The target is an HMA domain-containing protein from Moorella, and the sequence shown may be just one domain of it. Its site is a largely helical surface with adjoining loops, addressed here by an antibody Fv.

Target sequence: MSWYSQQARGCLQRQLQNLQYGYTSENRQVTMTLIISDMKTDEDCQKIGNTLRNLPGVVSVNIIPGYRRVTVTYNLPQMNLETIGYHITRLGYHYIQKA

Starting antibody: VH: QVQLVESGGGVVRPGRSLRLSCAASGFTFSRYGMNWVRQAPGKGLEWVAYIDDGGSQKYYRDSVKGRFTISRDDSKNTLYLQMNSLRTEDTAVYYCARDETEEGEGGVPPFPFLVWGLGTTVTVSS VL: DIVMTQSPLSLSVTPGEPASISCRSSQSVQSSNGSNYLDWYLQKPGHSPQLLIYLASNRASGVPDRFSGSGSGTEYTLKISRVEAEDVGVYYCMQHLYLPATFGQGTKLEIK

The two are predicted to dock like this:
Amino acid sequence: MSWYSQQARGCLQRQLQNLQYGYTSENRQVTMTLIISDMKTDEDCQKIGNTLRNLPGVVSVNIIPGYRRVTVTYNLPQMNLETIGYHITRLGYHYIQKA
Amino acid sequence: QVQLVESGGGVVRPGRSLRLSCAASGFTFSRYGMNWVRQAPGKGLEWVAYIDDGGSQKYYRDSVKGRFTISRDDSKNTLYLQMNSLRTEDTAVYYCARDETEEGEGGVPPFPFLVWGLGTTVTVSS
Amino acid sequence: DIVMTQSPLSLSVTPGEPASISCRSSQSVQSSNGSNYLDWYLQKPGHSPQLLIYLASNRASGVPDRFSGSGSGTEYTLKISRVEAEDVGVYYCMQHLYLPATFGQGTKLEIK
Repeated sequence: MSWYSQQARGCLQRQLQNLQYGYTSENRQVTMTLIISDMKTDEDCQKIGNTLRNLPGVVSVNIIPGYRRVTVTYNLPQMNLETIGYHITRLGYHYIQKA
Repeated sequence: QVQLVESGGGVVRPGRSLRLSCAASGFTFSRYGMNWVRQAPGKGLEWVAYIDDGGSQKYYRDSVKGRFTISRDDSKNTLYLQMNSLRTEDTAVYYCARDETEEGEGGVPPFPFLVWGLGTTVTVSS
Repeated sequence: DIVMTQSPLSLSVTPGEPASISCRSSQSVQSSNGSNYLDWYLQKPGHSPQLLIYLASNRASGVPDRFSGSGSGTEYTLKISRVEAEDVGVYYCMQHLYLPATFGQGTKLEIK
């Protein structure tokens, strides 16, 4: 088993455990990935990232520019995906939700 | 010069359908997101639906989800609202409104309702 | 949904006198970097709404400087320093930080 495979599995397992333990109340953290194909420049990434990180209830934003992906972690019910998507759209970007 | 004109309103019975149109002129329609906002008689304003430039993203208020469909035809500079299964509470003047996409101070689009149409009246009564 | 509550709901003002309209949101409509996603609209009798103030305090193009907006978080105020006859109509606050965008119930301004 390669060093990379072990590191990836360990990281994923901790994330899943945290999600399971977080479901005991109305305030739940959700992590979702969006594909934004027109996020092409460093400026695009900065605009999207800055806007999303400043929304109430958004915990973290991870952007992988080479894959045109934005992973957002947010607290329900304070924030929801429709509101996050709306703010991306009003910046002039187009997204699809990755399952 | 910049103008939005709604049409297609009328009087219908509950359960029927209507299609509203909003004709745009004086600007490049395809570059803007668009909204429908309604106002019941003697009441305040209520957002109904949004469609982005290009038509790939659509958002609706909960009370109209599954019944109303927002759409656009950029070759005709026209916004549409297909309203199915109409209810008496859908009675209102319906406005289309242009979303502003230019960044304001601080990099934030400043407001969602810059240019408003004239309104078209929908009455749903038995 | 974010409830926007306006006060007063009706206002009768002598021309040349000031007016003040408040708007309270059921939760903060201010982003973490301090942007207030709160706009003010005027609907004159028989007309479509028109934008007056955006992002709490910025006047839209062509709006007279007697209109001013202020506030943050959950409390916002629209002030008219000297009311004129053309200012008659219904004033709405509106938040667009959360979807759905929501309006206050309106404040009717009349001339005494």

The site includes helix residues N54, E82, T83, G85, Y86, H87, T89 and R90, and loop residues P56, M79, H94 and Y95. Target residues carry no prefix, while antibody residues take H: for the heavy chain or L: for the light. Numbering runs sequentially along each chain and follows no antibody scheme. Every structure here, and every gain, loss or tie in binding, is a computed estimate rather than a measurement. Each round makes one change to the incumbent, the best design so far.

## Round 1: H:Y59R

Q: H:Y59 in CDR-H2 rests against E82 and Y86, and hydrogen-bonds to Y95 and the backbone of G85 and Y86. How would you characterise the binding outcome of H:Y59R?

A: Predicted binding is greatly impaired, and the starting design stays. No reliable bound structure emerges. Arginine could in principle pair with E82, but it probably cannot replace a ring that both packs and positions a hydrogen-bonding hydroxyl.

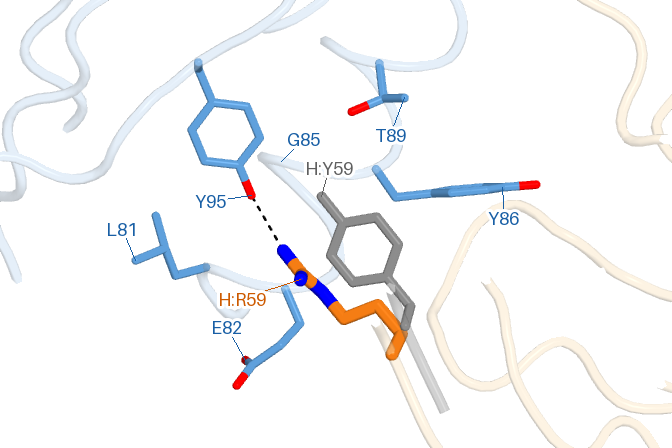
H:Y59R, with the old side chain in gray, the new one in orange, and target residues including E82, G85, Y86 and Y95 in blue. Throughout, dashed lines are the polar contacts of just the one model drawn; a bond that most other predictions lack is treated as absent in the text.

## Round 2: H:P112E

Q: H:P112 in CDR-H3 grazes Y86 and R90. If H:P112E were built, would it beat the incumbent?

A: Probably not; it is predicted to fall far short. Its placement on the target is uncertain. Although an acid near R90 looks attractive, proline may be needed to hold the loop's shape.

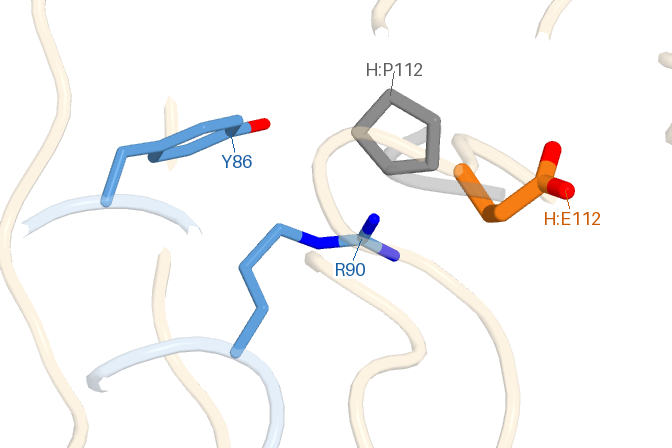
H:P112E laid onto the incumbent's pose, beside Y86 and R90.

## Round 3: L:L97F

Q: L:L97 in CDR-L3 lies against P56, and its backbone hydrogen-bonds to H87. Which binds more strongly, L:L97F or the incumbent?

A: The incumbent, by a wide predicted margin. The variant's contacts cannot be assigned with confidence. A rigid phenyl ring may be too bulky for this spot.

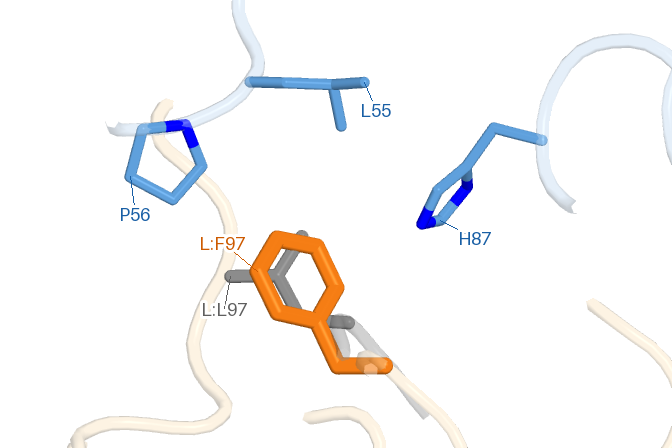
L:L97F with target residues L55, P56 and H87.

## Round 4: L:L97D

Q: The same leucine, next to P56 and H87, now becomes a small acid. Does binding get worse or better with L:L97D?

A: Most likely neither, the prediction says, so leucine stays. Aspartate keeps the backbone bond to H87 and trades P56 packing for a salt bridge to R90. The antibody shifts, gaining contacts such as H:F111 against Y86 but losing others, including the bridge from H:D99 to R90. The gains and losses appear to cancel.

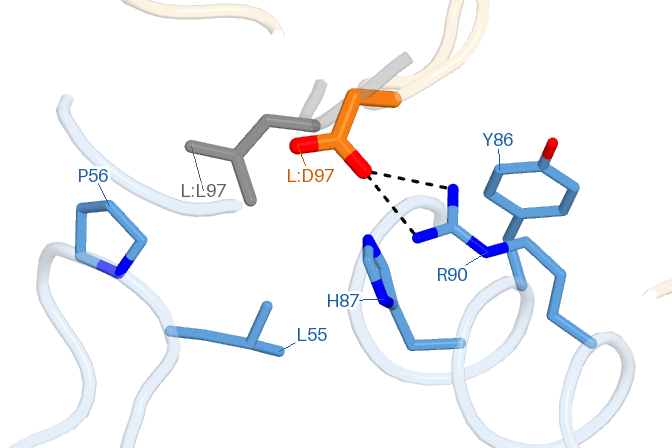
L:L97D with P56, Y86, H87 and R90.

## Round 5: H:Q57L

Q: H:Q57 in CDR-H2 leans on Y95 and hydrogen-bonds to its side chain and backbone. What is the verdict on H:Q57L: tighter, looser or the same?

A: About the same, as computed, and the change is not kept. Leucine gives up those bonds and sits against T89 and Y95. Nonpolar contact seems to make up for the polar bonding lost.

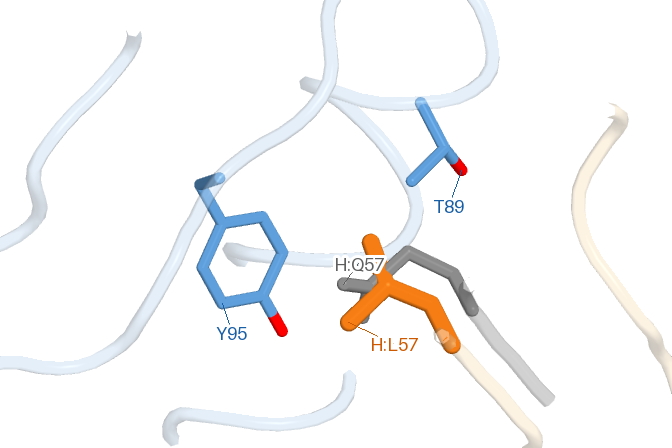
H:Q57L beside T89 and Y95.

## Round 6: H:F111M

Q: H:F111 in CDR-H3 makes only glancing contact with R90. How would you characterise the effect of H:F111M?

A: Predicted binding is essentially unchanged, and the incumbent stands. Methionine brushes R90 just as lightly, suggesting that the aromatic ring itself adds little.

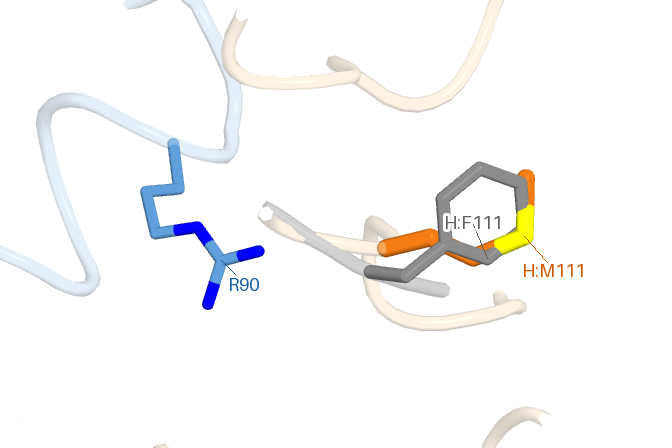
H:F111M beside R90.

## Round 7: H:P110E

Q: H:P110, also in CDR-H3, only just reaches R90. Assuming H:P110E were made, would it outbind the incumbent?

A: Probably not; it is expected to be far weaker. No dependable complex is found, and so faint an original contact does not explain the loss. Proline's restraint on the backbone may matter, or another charge may disturb an already acidic loop.

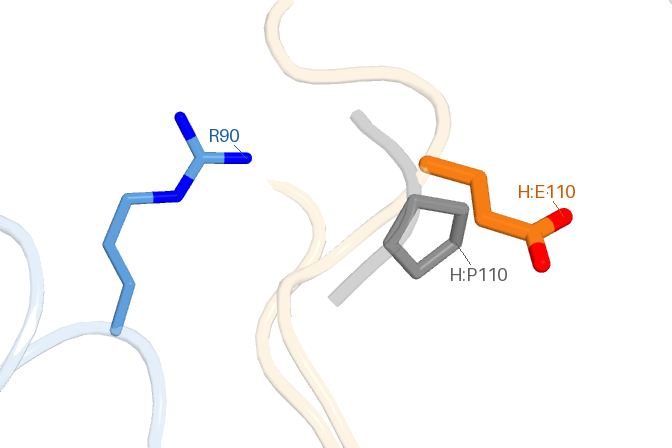
H:P110E with R90 of the target.

## Round 8: L:H96N

Q: L:H96 in CDR-L3 lightly touches Y86, H87 and R90. How does L:H96N rank against the incumbent?

A: The incumbent is predicted to bind much more strongly. The variant has no clear docking position. Asparagine is polar but smaller than histidine, and may fail to support the loops facing these three residues.

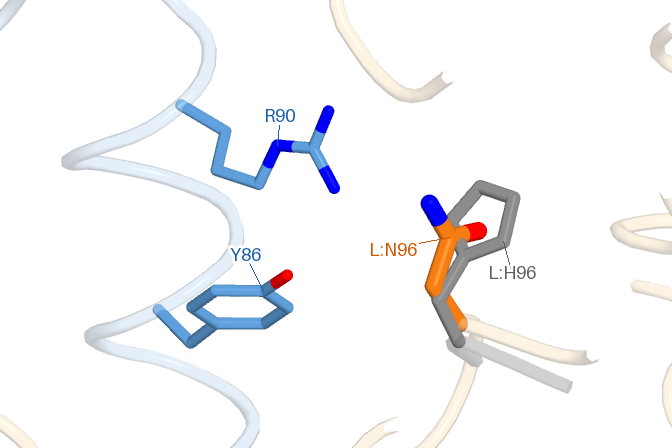
L:H96N near Y86 and R90.

## Round 9: L:Y98N

Q: L:Y98 in CDR-L3 nestles against P56 and M79. Can you tell whether binding gets worse or better with L:Y98N?

A: Much worse, according to the prediction, with no trustworthy structure to inspect. Proline and methionine offer a nonpolar patch that a broad ring can cover and a short amide probably cannot.

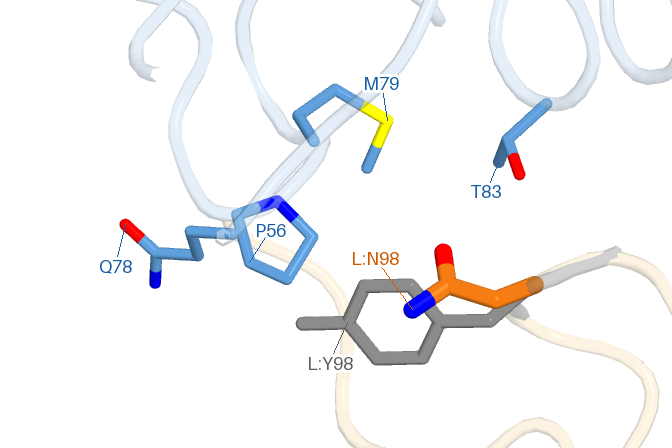
L:Y98N overlaid on the incumbent's pose, with P56, Q78, M79 and T83.

## Round 10: H:Y59V

Q: H:Y59, which contacts E82, G85, Y86 and Y95, now becomes small and nonpolar. Is H:Y59V tighter, looser or the same?

A: Far looser, as modelled, and its binding geometry is unresolved. Valine lacks both the reach and the hydroxyl. Since long, polar arginine also fares badly, the site seems to favor tyrosine's combination of ring and hydrogen bonding.

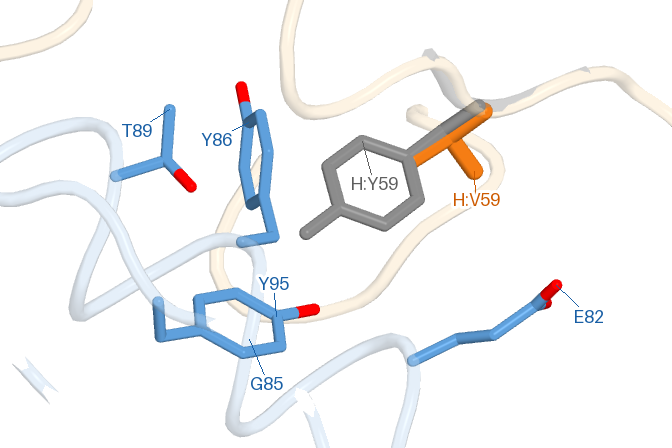
H:Y59V placed on the incumbent's pose, among E82, G85, Y86, T89 and Y95.

## Round 11: H:D99L

Q: H:D99 in CDR-H3 forms a salt bridge with R90. How would you describe the binding outcome of H:D99L?

A: Predicted binding is impaired, so the starting design remains the incumbent. The new contacts are uncertain, but leucine cannot form a salt bridge, and losing that charge pair is the likely cost.

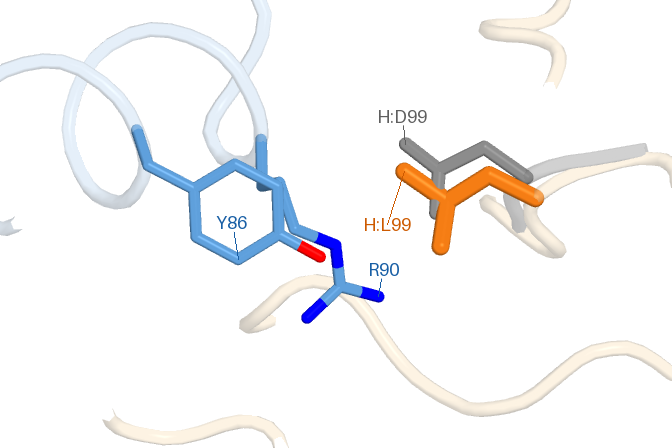
H:D99L superimposed on the incumbent's pose, with Y86 and R90.

## Round 12: H:G54S

Q: H:G54 in CDR-H2 has no consistent contact with the target. Would H:G54S, if built, beat the incumbent?

A: Most likely, yes: predicted binding improves, and H:G54S is carried forward. Serine just skims the target's H94, too little to explain the gain alone. Being less flexible than glycine, it may steady the loop from which H:D53 bonds to that histidine.

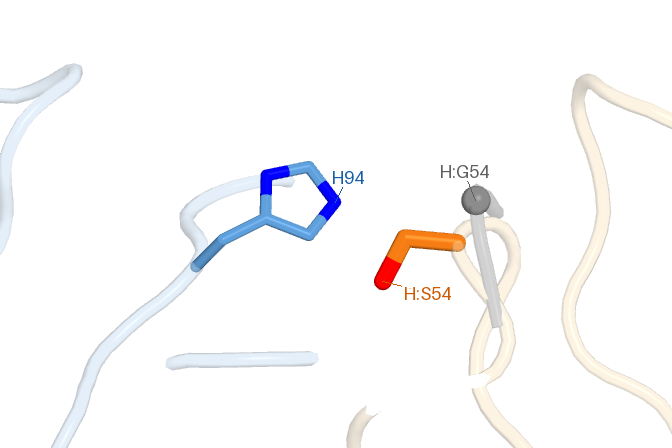
H:G54S beside the target's H94.

## Round 13: L:A101L

Q: L:A101 in CDR-L3 makes no lasting contact with the target. Which binds more strongly, L:A101L or the incumbent?

A: The variant is predicted to be far stronger, and L:A101L joins H:G54S in the incumbent. Leucine reaches Y86, plausibly filling space beside the ring that alanine leaves empty. The heavy chain adjusts too: H:Y50 gains a hydrogen bond to T89, H:D53 settles against H94 and H:Q57 against T89, while H:Y59 loses its bond to the Y86 backbone.

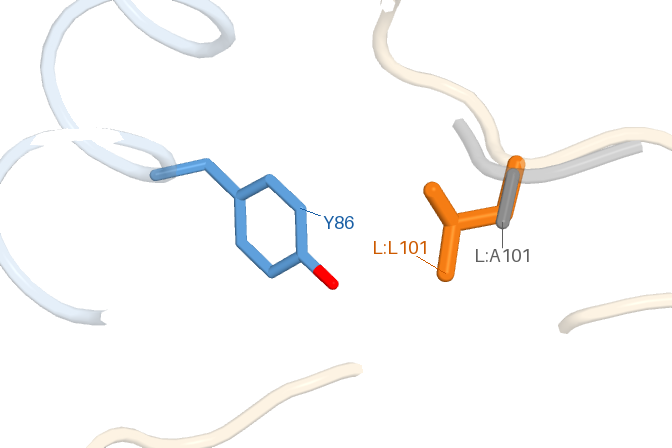
L:A101L beside Y86.

## Round 14: H:P112Q

Q: H:P112, in light contact with Y86 and R90, now becomes a neutral amide. Does H:P112Q make binding worse or better?

A: Much worse, by prediction, so proline stays. Glutamine hydrogen-bonds to both Y86 and R90, and H:D99 gains packing with Y86, while L:S31 loses its packing with N54. These contacts do not account for so large a drop. With glutamate also costly here, proline's effect on loop shape is a likelier explanation than charge.

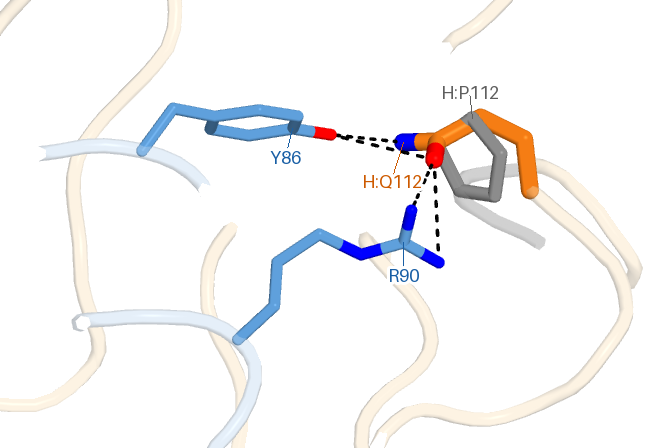
H:P112Q with Y86 and R90.

## Round 15: H:D52E

Q: H:D52 in CDR-H2 sits against T89. What is your verdict on H:D52E: tighter, looser or the same?

A: Looser, as computed, and the change is dropped. Glutamate still meets T89, but a hydrogen bond that the incumbent makes from H:D99 to Y86 disappears. The charge is unchanged, so the extra length may be disturbing the surrounding fit.

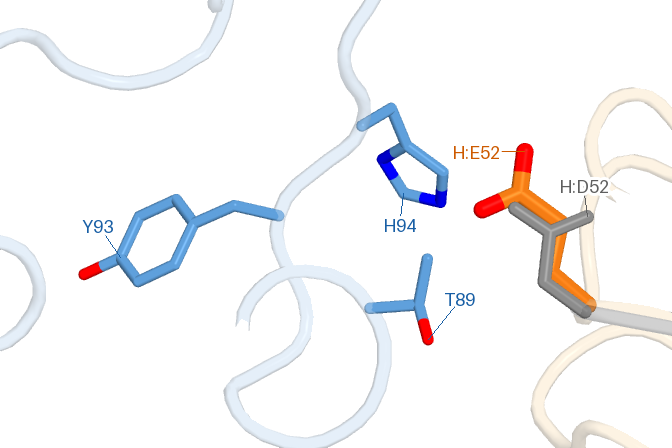
H:D52E with T89, Y93 and H94.

## Round 16: L:S31E

Q: L:S31 in CDR-L1 rests against N54. How would you characterise binding with L:S31E?

A: It is predicted to be about unchanged, and serine stays. Glutamate keeps the N54 contact and finds no new partner, suggesting that this position has room for a longer, charged side chain but does not reward it.

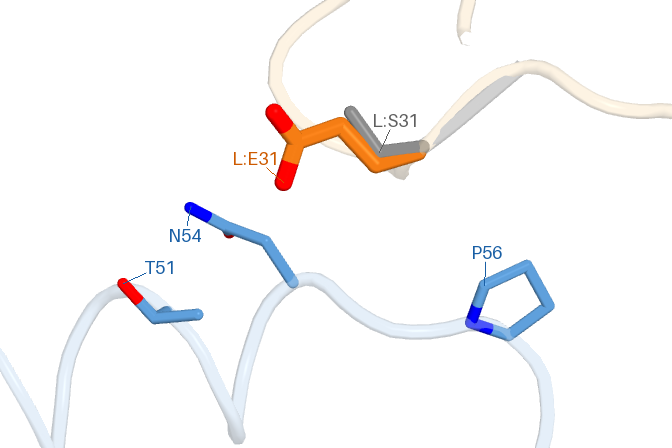
L:S31E with T51, N54 and P56.

## The design and its target

The best design is the starting antibody with H:G54S/L:A101L. It is predicted to bind far better than the start, and its interface is modelled with confidence.

Final antibody: VH: QVQLVESGGGVVRPGRSLRLSCAASGFTFSRYGMNWVRQAPGKGLEWVAYIDDSGSQKYYRDSVKGRFTISRDDSKNTLYLQMNSLRTEDTAVYYCARDETEEGEGGVPPFPFLVWGLGTTVTVSS VL: DIVMTQSPLSLSVTPGEPASISCRSSQSVQSSNGSNYLDWYLQKPGHSPQLLIYLASNRASGVPDRFSGSGSGTEYTLKISRVEAEDVGVYYCMQHLYLPLTFGQGTKLEIK

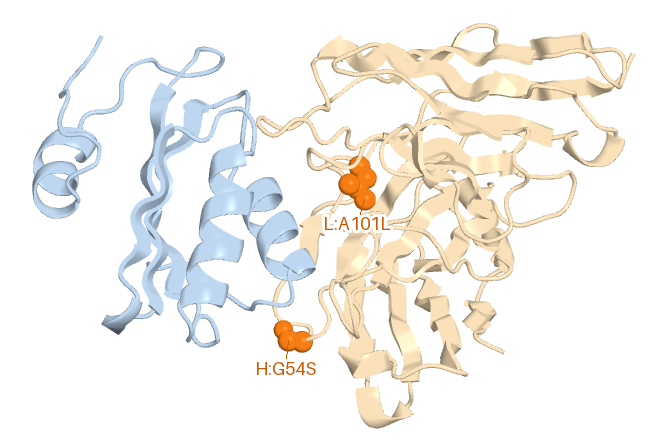
The whole final complex, with the target in pale blue, the antibody in pale orange and the H:G54S/L:A101L side chains as orange spheres.

The predictions favor surrounding Y86 with aromatic and nonpolar side chains: H:Y50, H:Y59, L:L99 and the added L:L101, which brings the largest gain. They also favor the ring of L:Y98 over P56 and M79, the acid H:D99 opposite R90, the short H:D52 beside T89, and H:S54 rather than glycine near the target's H94. The salt bridge from H:K65 to E82 and the hydrogen bonds from L:S32 to N54 also belong to the modelled interface, though no round tests them.

There is some predicted latitude at H:Q57, H:F111 and L:S31, and L:L97 accepts aspartate but not a bulky phenylalanine. The predictions argue against removing the rings of H:Y59 or L:Y98, making H:D99 nonpolar or lengthening H:D52. They also favor keeping H:P110, H:P112 and L:H96, which hardly contact the target but may shape the loops that do.